Mutational series of a minibinder against NudI

The target is the nucleoside triphosphatase NudI from Actinomycetes.

Target sequence: MPTHNPSFTVNDDVEVPDPASDEVWTVGAVILNRDGQAFAQKRSPDRRLFPDTWDIVGGHVEAGETVLEALAREVEEETGWRLTHVRRFLGTTTWMGDDGVGLRHEADYLVEVDGDLDHPTLEWSKHSAYDWFNPDNLARLKENRSPGEFLIHDLIARAIEDRPDKS

Starting binder sequence: QYPSEAELYDEFDERMKYFQILYGEEMSVSILETMKENNLTIEQRVEFLVRLFEAYKAGEEFDPLDFLLEYVAEVQ

In silico complex, binder last:
């Protein structure tokens, strides 16, 4: 038996990268409710970076954290909800950082949470709204984005199109 | 209002993610090398990307490297 008592479960085939100490990693969470809808939060219109656009929950992997520990921490910090299950690894995005020396990596996951899903405790200084997305309203994820900036839309679309339970 | 230096580096990284999605790895390397060769500060690198994405959103067509070289000429 494990010597730890984990706070969440992880499906067997979920890939978990192991960041090296000199690598810069972020994590992202596509949070599902019981109806199979995906959570997104809208960046406040006064923000410098991508104002008034939809985003997923996420943030940096800190020193000493695993990817999944960072995922659980960011989910709780940004929503007040507790990560309960990691369903699927949605992939890694890698791009060139400063001077082409430091690669950046983001690992994104499809997850389930516990808490009051009708009352997220968002960072309201940074976000102005939230919503639950399904195939009928996915196009709203493109609001205030230009062509080529649809990463969040595409990620959520893939996440909910492959979900076997859509009840 | 002026963000902290740490916030500027985070913003730069996020903007470069979308830049690379849009223009590819080779163009990203070229932009980064040119910024380094011209000693652009983090403030200037972020400002360039802000201007580039605003122009792109406005429907302008341009070569990103040419756009950067024009910016370099403006701020030198």
């Amino acid at each position: 038996m494990p010597t730890h008592n984990p706070s969440f479960t992880v499906n067997d085939d979920v890939e978990v990268p192991d960041p090296a100490s000199d690598e810069v990693w972020t994590v992202g969470a596509v949070i599902l409710n019981r109806d199979g809808q995906a959570f997104a939060q809208k960046r406040s219109p006064d923000r410098r970076l991508f104002p008034d656009t939809w985003d997923i929950v996420g943030g940096h992997v800190e020193a000493g954290e695993t990817v999944l520990e960072a995922l659980a921490r960011e989910v709780e910090e940004e929503t007040g909800w507790r990560l309960t299950h990691v369903r699927r690894f949605l992939g890694t995005t890698t791009w060139m950082g400063d001077d082409g020396v430091g690669l950046r990596h983001e690992a994104d996951y499809l997850v389930e949470v516990d808490g009051d899903l009708d009352h997220p405790t968002l960072e309201w200084s940074k976000h102005s709204a939230y919503d639950w997305f399904n195939p009928d309203n996915l196009a709203r994820l493109k609001e205030n984005r230009s062509p080529g900036e649809f990463l969040i839309h595409d990620l959520i679309a893939r996440a909910i199109e492959d979900r076997p339970d859509k009840s | 209002q002026y963000p902290s230096e740490a916030e500027l580096y985070d913003e730069f990284d996020e903007r470069m993610k979308y830049f690379q999605i849009l223009y590819g790895e080779e163009m990203s390397v070229s932009i980064l090398e040119t910024m380094k060769e011209n000693n652009l500060t983090i403030e200037q690198r972020v400002e360039f990307l802000v201007r580039l994405f605003e122009a792109y959103k406005a429907g302008e067509e341009f070569d990103p490297l040419d756009f950067l070289l024009e910016y370099v000429a403006e701020v030198q």

All structures and mutation effects come from comparing predicted complexes, and none is measured.

The binder bearing D10Y/K17V is predicted to fall far below the starting design, which remains the baseline (the best design so far). Binder K17 lies against target T93, W95 and L151 and forms a salt bridge with target E106, whereas D10 only grazes target H60. The mutant cannot be placed reliably on the target. Loss of the long, charged lysine is a plausible cause, although D10Y may contribute.

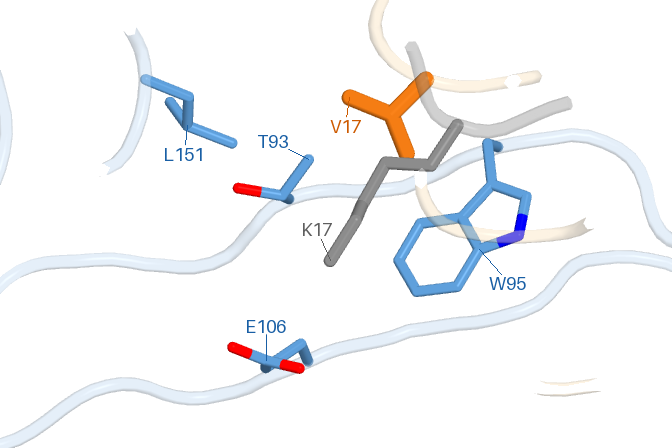
K17V near target T93, W95, E106 and L151, with the old side chain in gray, the new one in orange and target residues in blue. Here and below, any dashes link polar atoms that lie close in one sampled model; some don't hold up in repeat predictions, and the text doesn't count them.

The Y18F variant, built from the baseline, is predicted to bind neither more strongly nor more weakly, and is not retained. Both rings rest against target F50, E149 and L151, suggesting that the hydroxyl adds little in this background.

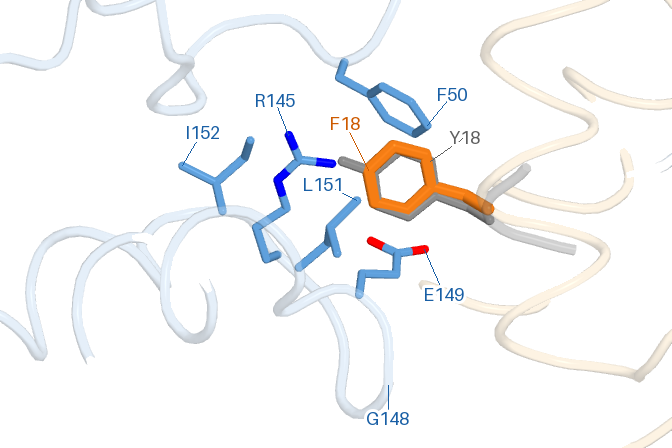
Y18F among target F50, R145, E149 and L151.

For E11Y/D13Q, the computed effect on binding is unfavorable. The binder's two acids form salt bridges, E11 with target R48 and D13 with target R104. In their place, Y11 hydrogen-bonds to target R43 and R47, and Q13 to target D98 and the G97 backbone. Binder R15 also loses its hold on target R48 and L49. Neutral hydrogen bonds appear to be a poor exchange for charge pairing on this arginine-rich surface.

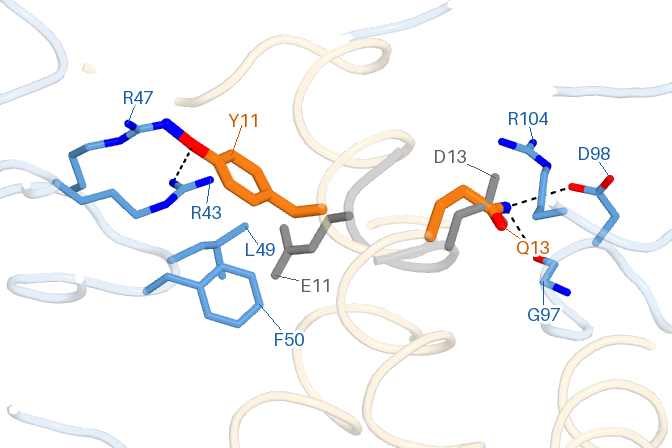
E11Y/D13Q with target R43, R47, G97, D98 and R104.

The binder bearing Q20M/L32Y is expected to underperform the baseline. M20 stays against target W95 but cannot make glutamine's hydrogen bond to the target M96 backbone. Y32 gains hydrogen bonds to the backbone of target D99 and G100, yet binder K17 and K36 lose contact with target L151 and D99, respectively. The pair may disturb the surrounding fit.

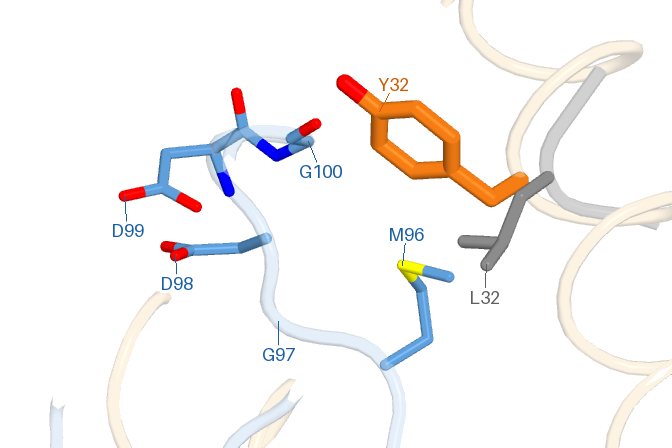
L32Y beside target residues M96 to G100.

Built from the baseline, the R45K/A55K variant is the stronger predicted binder and becomes the new baseline. Both mutations lie in helix 3. The salt bridge from position 45 moves from target D99 to D98, and binder Y18 gains contact with target R145. Position 55 has no persistent target contact as either residue. Lysine at 45 may fit the acidic loop better, but an indirect effect of A55K cannot be excluded.

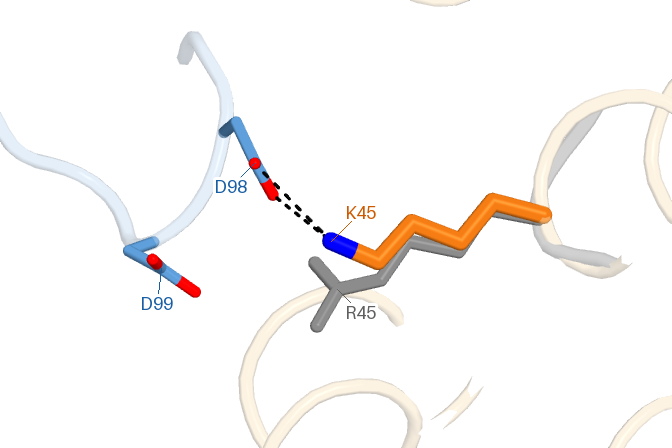
R45K beside target D98 and D99.

The modelled effect of Y9S/Y18R on binding is unfavorable. R18 keeps contact with target F50 and pairs with target E149, but brings a positive charge close to target R145. Neither it nor binder K17 now reaches target L151. S9 gives up only a marginal contact with target D98, so the loss of aromatic packing is the more evident explanation.

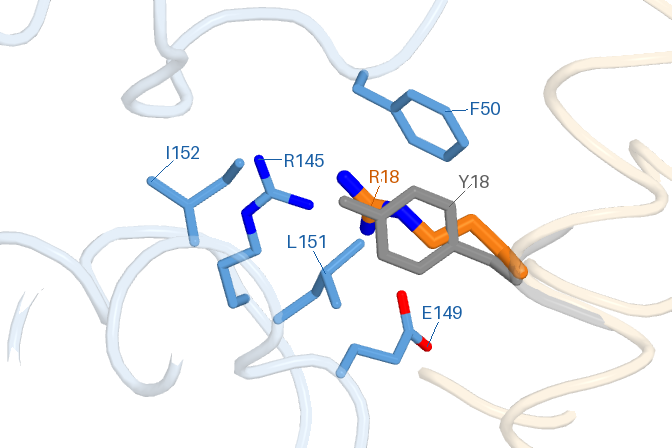
Y18R among target F50, R145, E149 and L151.

The binder bearing Y56K is predicted to underperform the baseline. Y56, in helix 3, lies along target S146 and P147 and hydrogen-bonds to the P147 backbone. Lysine only brushes that proline, apparently replacing neither the ring's surface nor its hydrogen bond.

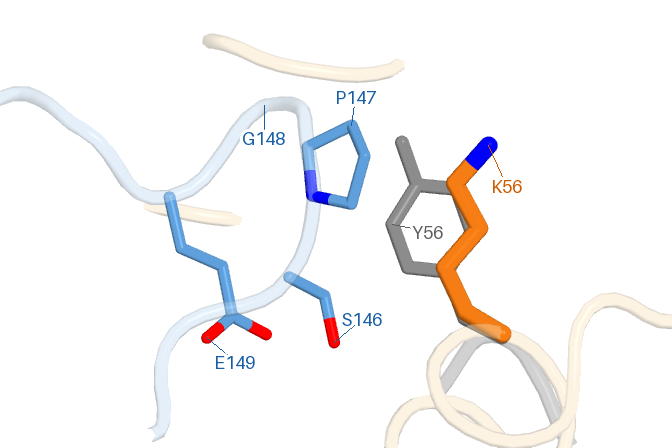
Y56K beside target residues S146 to E149.

The M16I/Y18I variant is modelled as a weaker binder than the baseline. Position 16 remains at the fringe of target W95 and M96. I18 still meets target F50, E149 and L151 but no longer R145. Binder K17 and I21 also separate from target L151, and S28 from target M96. A short, branched side chain may fill the site at 18 less well than a ring, although the two mutations are not tested apart.

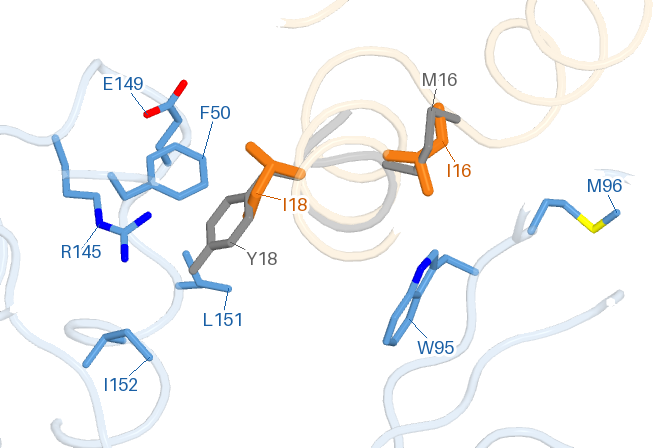
M16I/Y18I with target F50, W95, M96, R145, E149 and L151.

For E11Q/F12H, the computed effect on binding is strongly unfavorable. Neutral Q11 loses the salt bridge with target R48, and binder P3 loses contact with the same arginine. H12 remains against target D98, as phenylalanine does. Removing the charge probably matters, but the more polar ring at 12 may share responsibility.

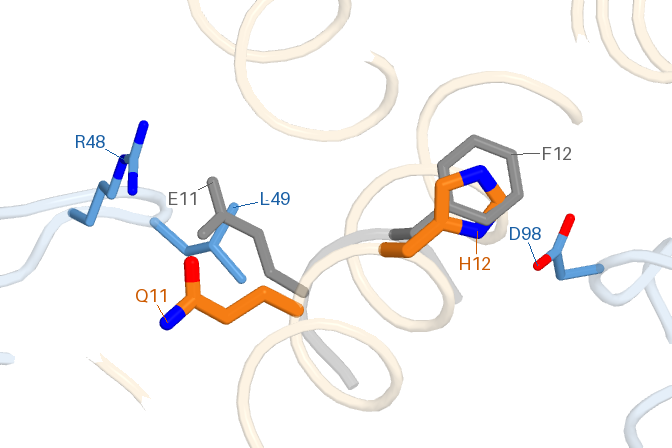
E11Q/F12H with target R48, L49 and D98.

The binder bearing Y56R is predicted to outperform the baseline and replaces it. Arginine preserves the hydrogen bond to the target P147 backbone and adds a salt bridge with target E149, while binder F53 gains contact with target F50. Given the result with lysine, positive charge alone seems insufficient. The longer side chain, with its several hydrogen-bond donors, can probably engage both partners at once.

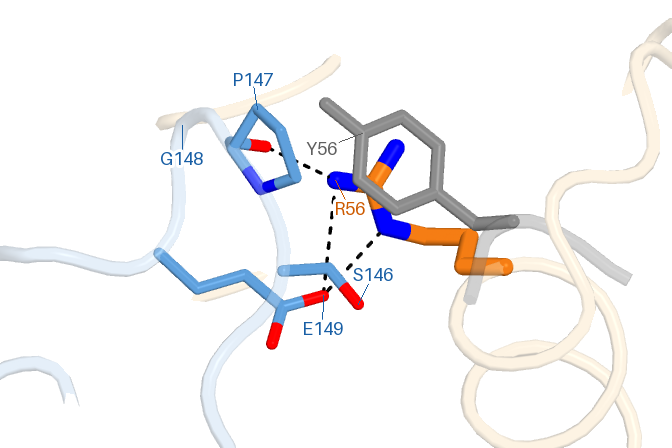
Y56R beside target residues S146 to E149.

Built from this baseline, the D10N/D13K variant is by far the weaker predicted binder. No reliable bound arrangement emerges, so only the original contacts can be interpreted. Binder D13 pairs with target R104 and makes a backbone hydrogen bond with target W95, whereas D10 hardly meets target H60. Lysine at 13 would face a like charge, which may destabilize this part of the interface.

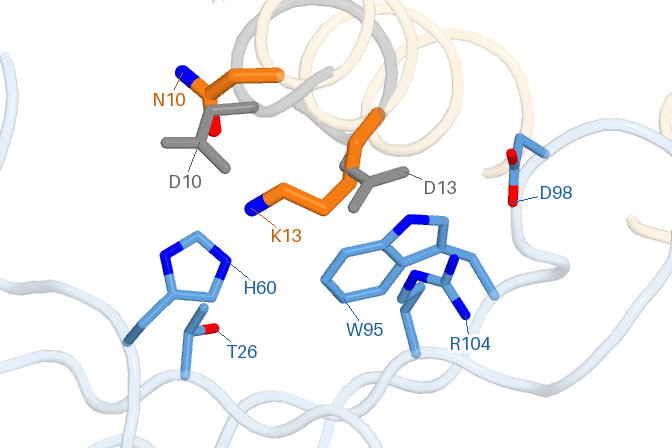
D10N/D13K with target H60, W95, D98 and R104.

The predicted effect of E14A on binding is neutral, and the baseline keeps E14. Alanine removes a negative charge near target D55 and makes a nonpolar contact with target L49. Both changes look helpful, so the contacts do not explain the absence of a gain.

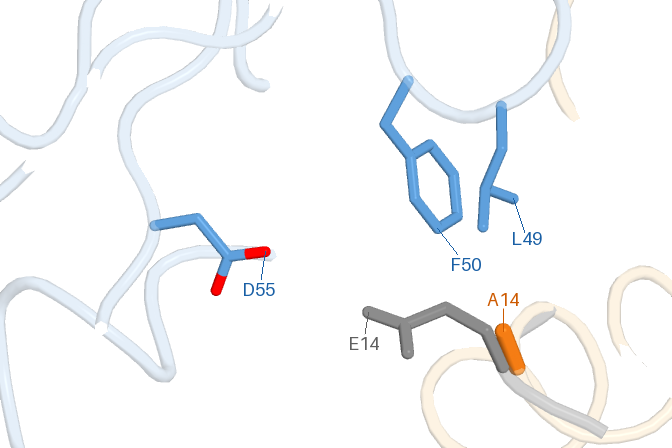
E14A near target L49, F50 and D55.

The binder bearing V50R/R56V is expected to underperform the baseline. V56 can form neither the hydrogen bond to target P147 nor the salt bridge with target E149. Position 50, previously without a stable contact, now places a positive charge near target R48. Binder Y18 also loses target R145, and L22 loses target E149. Either mutation could account for the decline.

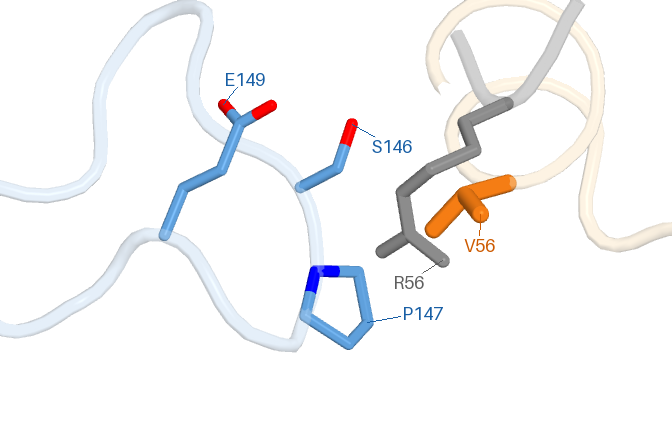
R56V beside target S146, P147 and E149.

The F12H/F53M variant is predicted to bind more weakly than the baseline. H12 again preserves contact with target D98. Binder F53 sits against target F50 and E149, whereas methionine only skims the latter, and the contacts of Y18 with target R145 and L22 with target E149 disappear. The ring at 53 may support this cluster, although F12H is present in both this and an earlier unfavorable mutant.

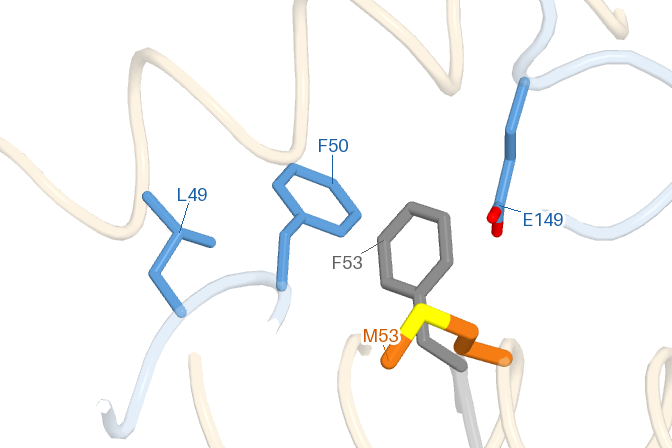
F53M near target L49, F50 and E149.

For L8G/K45R, the modelled effect on binding is unfavorable. Restoring arginine at 45 reduces the salt bridge with target D98 to a glancing contact, consistent with a preference for lysine. G8 loses only a slight contact with target R48, but glycine may also loosen helix 1.

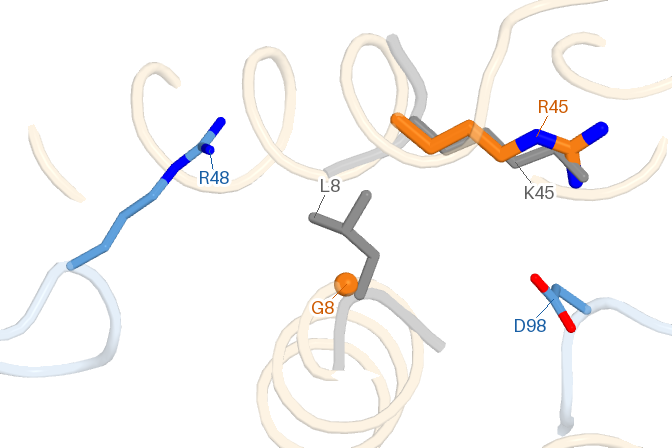
L8G/K45R with target R48 and D98.

The binder bearing Q20F/V50M is predicted to perform like the baseline and is not carried forward. F20 lacks the hydrogen bond to the target M96 backbone but lies against both target W95 and M96, which may compensate. Neither valine nor methionine at 50 makes a lasting target contact here.

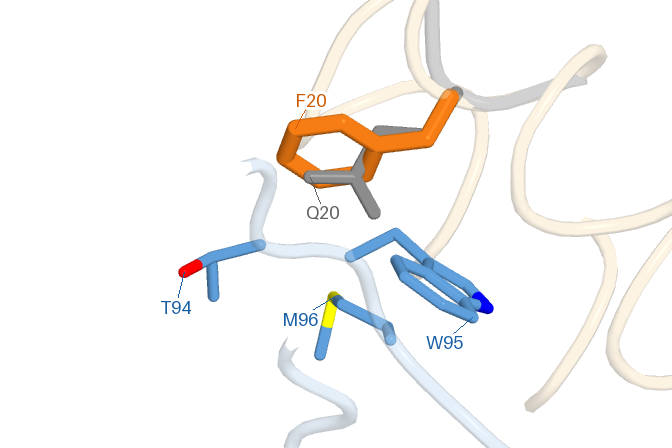
Q20F beside target T94, W95 and M96.

Built from the baseline, the R15G/V46E variant is the stronger predicted binder and becomes the new baseline. G15 removes a positive charge close to target R48, and E46 in helix 3 forms a salt bridge with that arginine. Binder E11 switches from target R48 to R43 and R47, while E7 pairs with target K126. Better charge matching across this basic patch probably explains the gain, which cannot be assigned to either mutation alone.

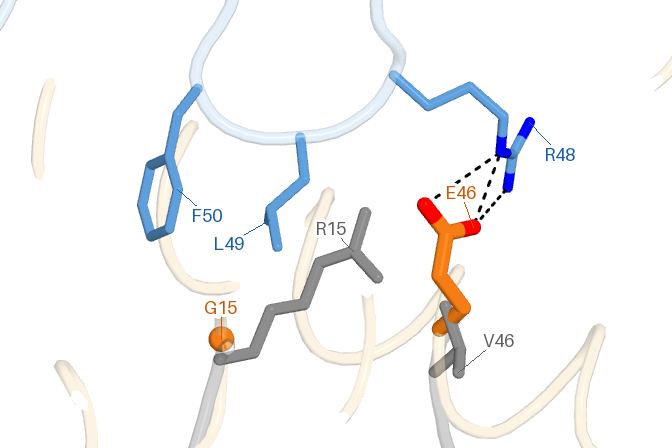
R15G/V46E with target R48, L49 and F50.

The computed effect of V29M/E46D on binding is neutral, leaving the baseline unchanged. M29 contacts target M96 as valine does, and the shorter D46 retains the salt bridge with target R48. Binder E11 returns from target R43 and R47 to R48, suggesting that the patch accepts more than one arrangement of acids.

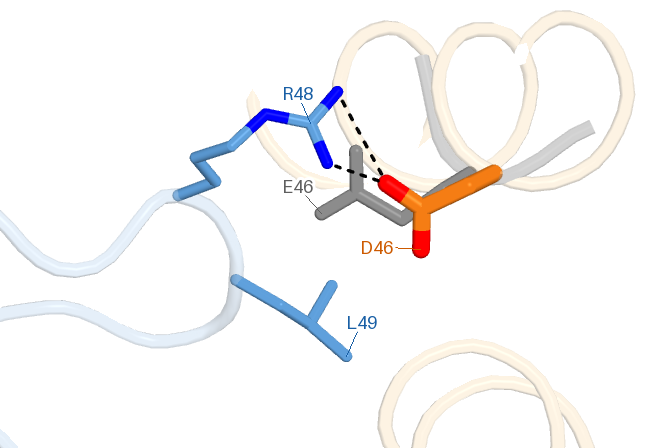
E46D beside target R48 and L49.

The best design overall carries R15G/R45K/V46E/A55K/Y56R. It is predicted to bind far better than the starting design, and its interface is modelled with confidence.

Final binder sequence: QYPSEAELYDEFDEGMKYFQILYGEEMSVSILETMKENNLTIEQKEEFLVRLFEKRKAGEEFDPLDFLLEYVAEVQ

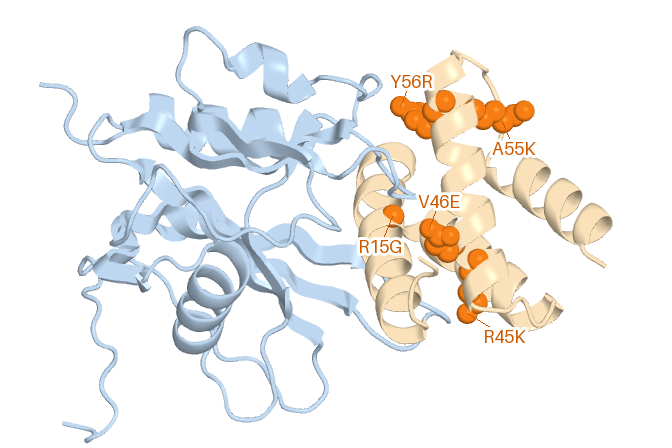
The final complex, with the target in pale blue, the binder in pale orange and side chains that differ from the start as orange spheres.

The predictions favor a binder whose helix 1 matches the target's charges: an acid at 11 for target R43, R47 or R48, an acid at 13 for target R104, and lysine at 17 reaching along target W95 to E106. These preferences are inferred from double mutants. Position 18 suits an aromatic ring, either tyrosine or phenylalanine, against target F50, E149 and L151. Helix 2 covers target M96, partly through nonpolar side chains at 29 and 32.

In helix 3, the clearest preference is arginine at 56, linking the target P147 backbone and E149. Paired mutations also support phenylalanine at 53 and an acid at 46 facing target R48, together with removal of the arginine at 15. Lysine at 45 is favored in earlier backgrounds, although its salt bridge is not among the final contacts. Positions 14, 20 and 29 tolerate some variation. The predictions argue against positive charges near target R48, R104 or R145, neutralizing the binder's acids at 11 and 13, and giving up its rings at 18 and 53.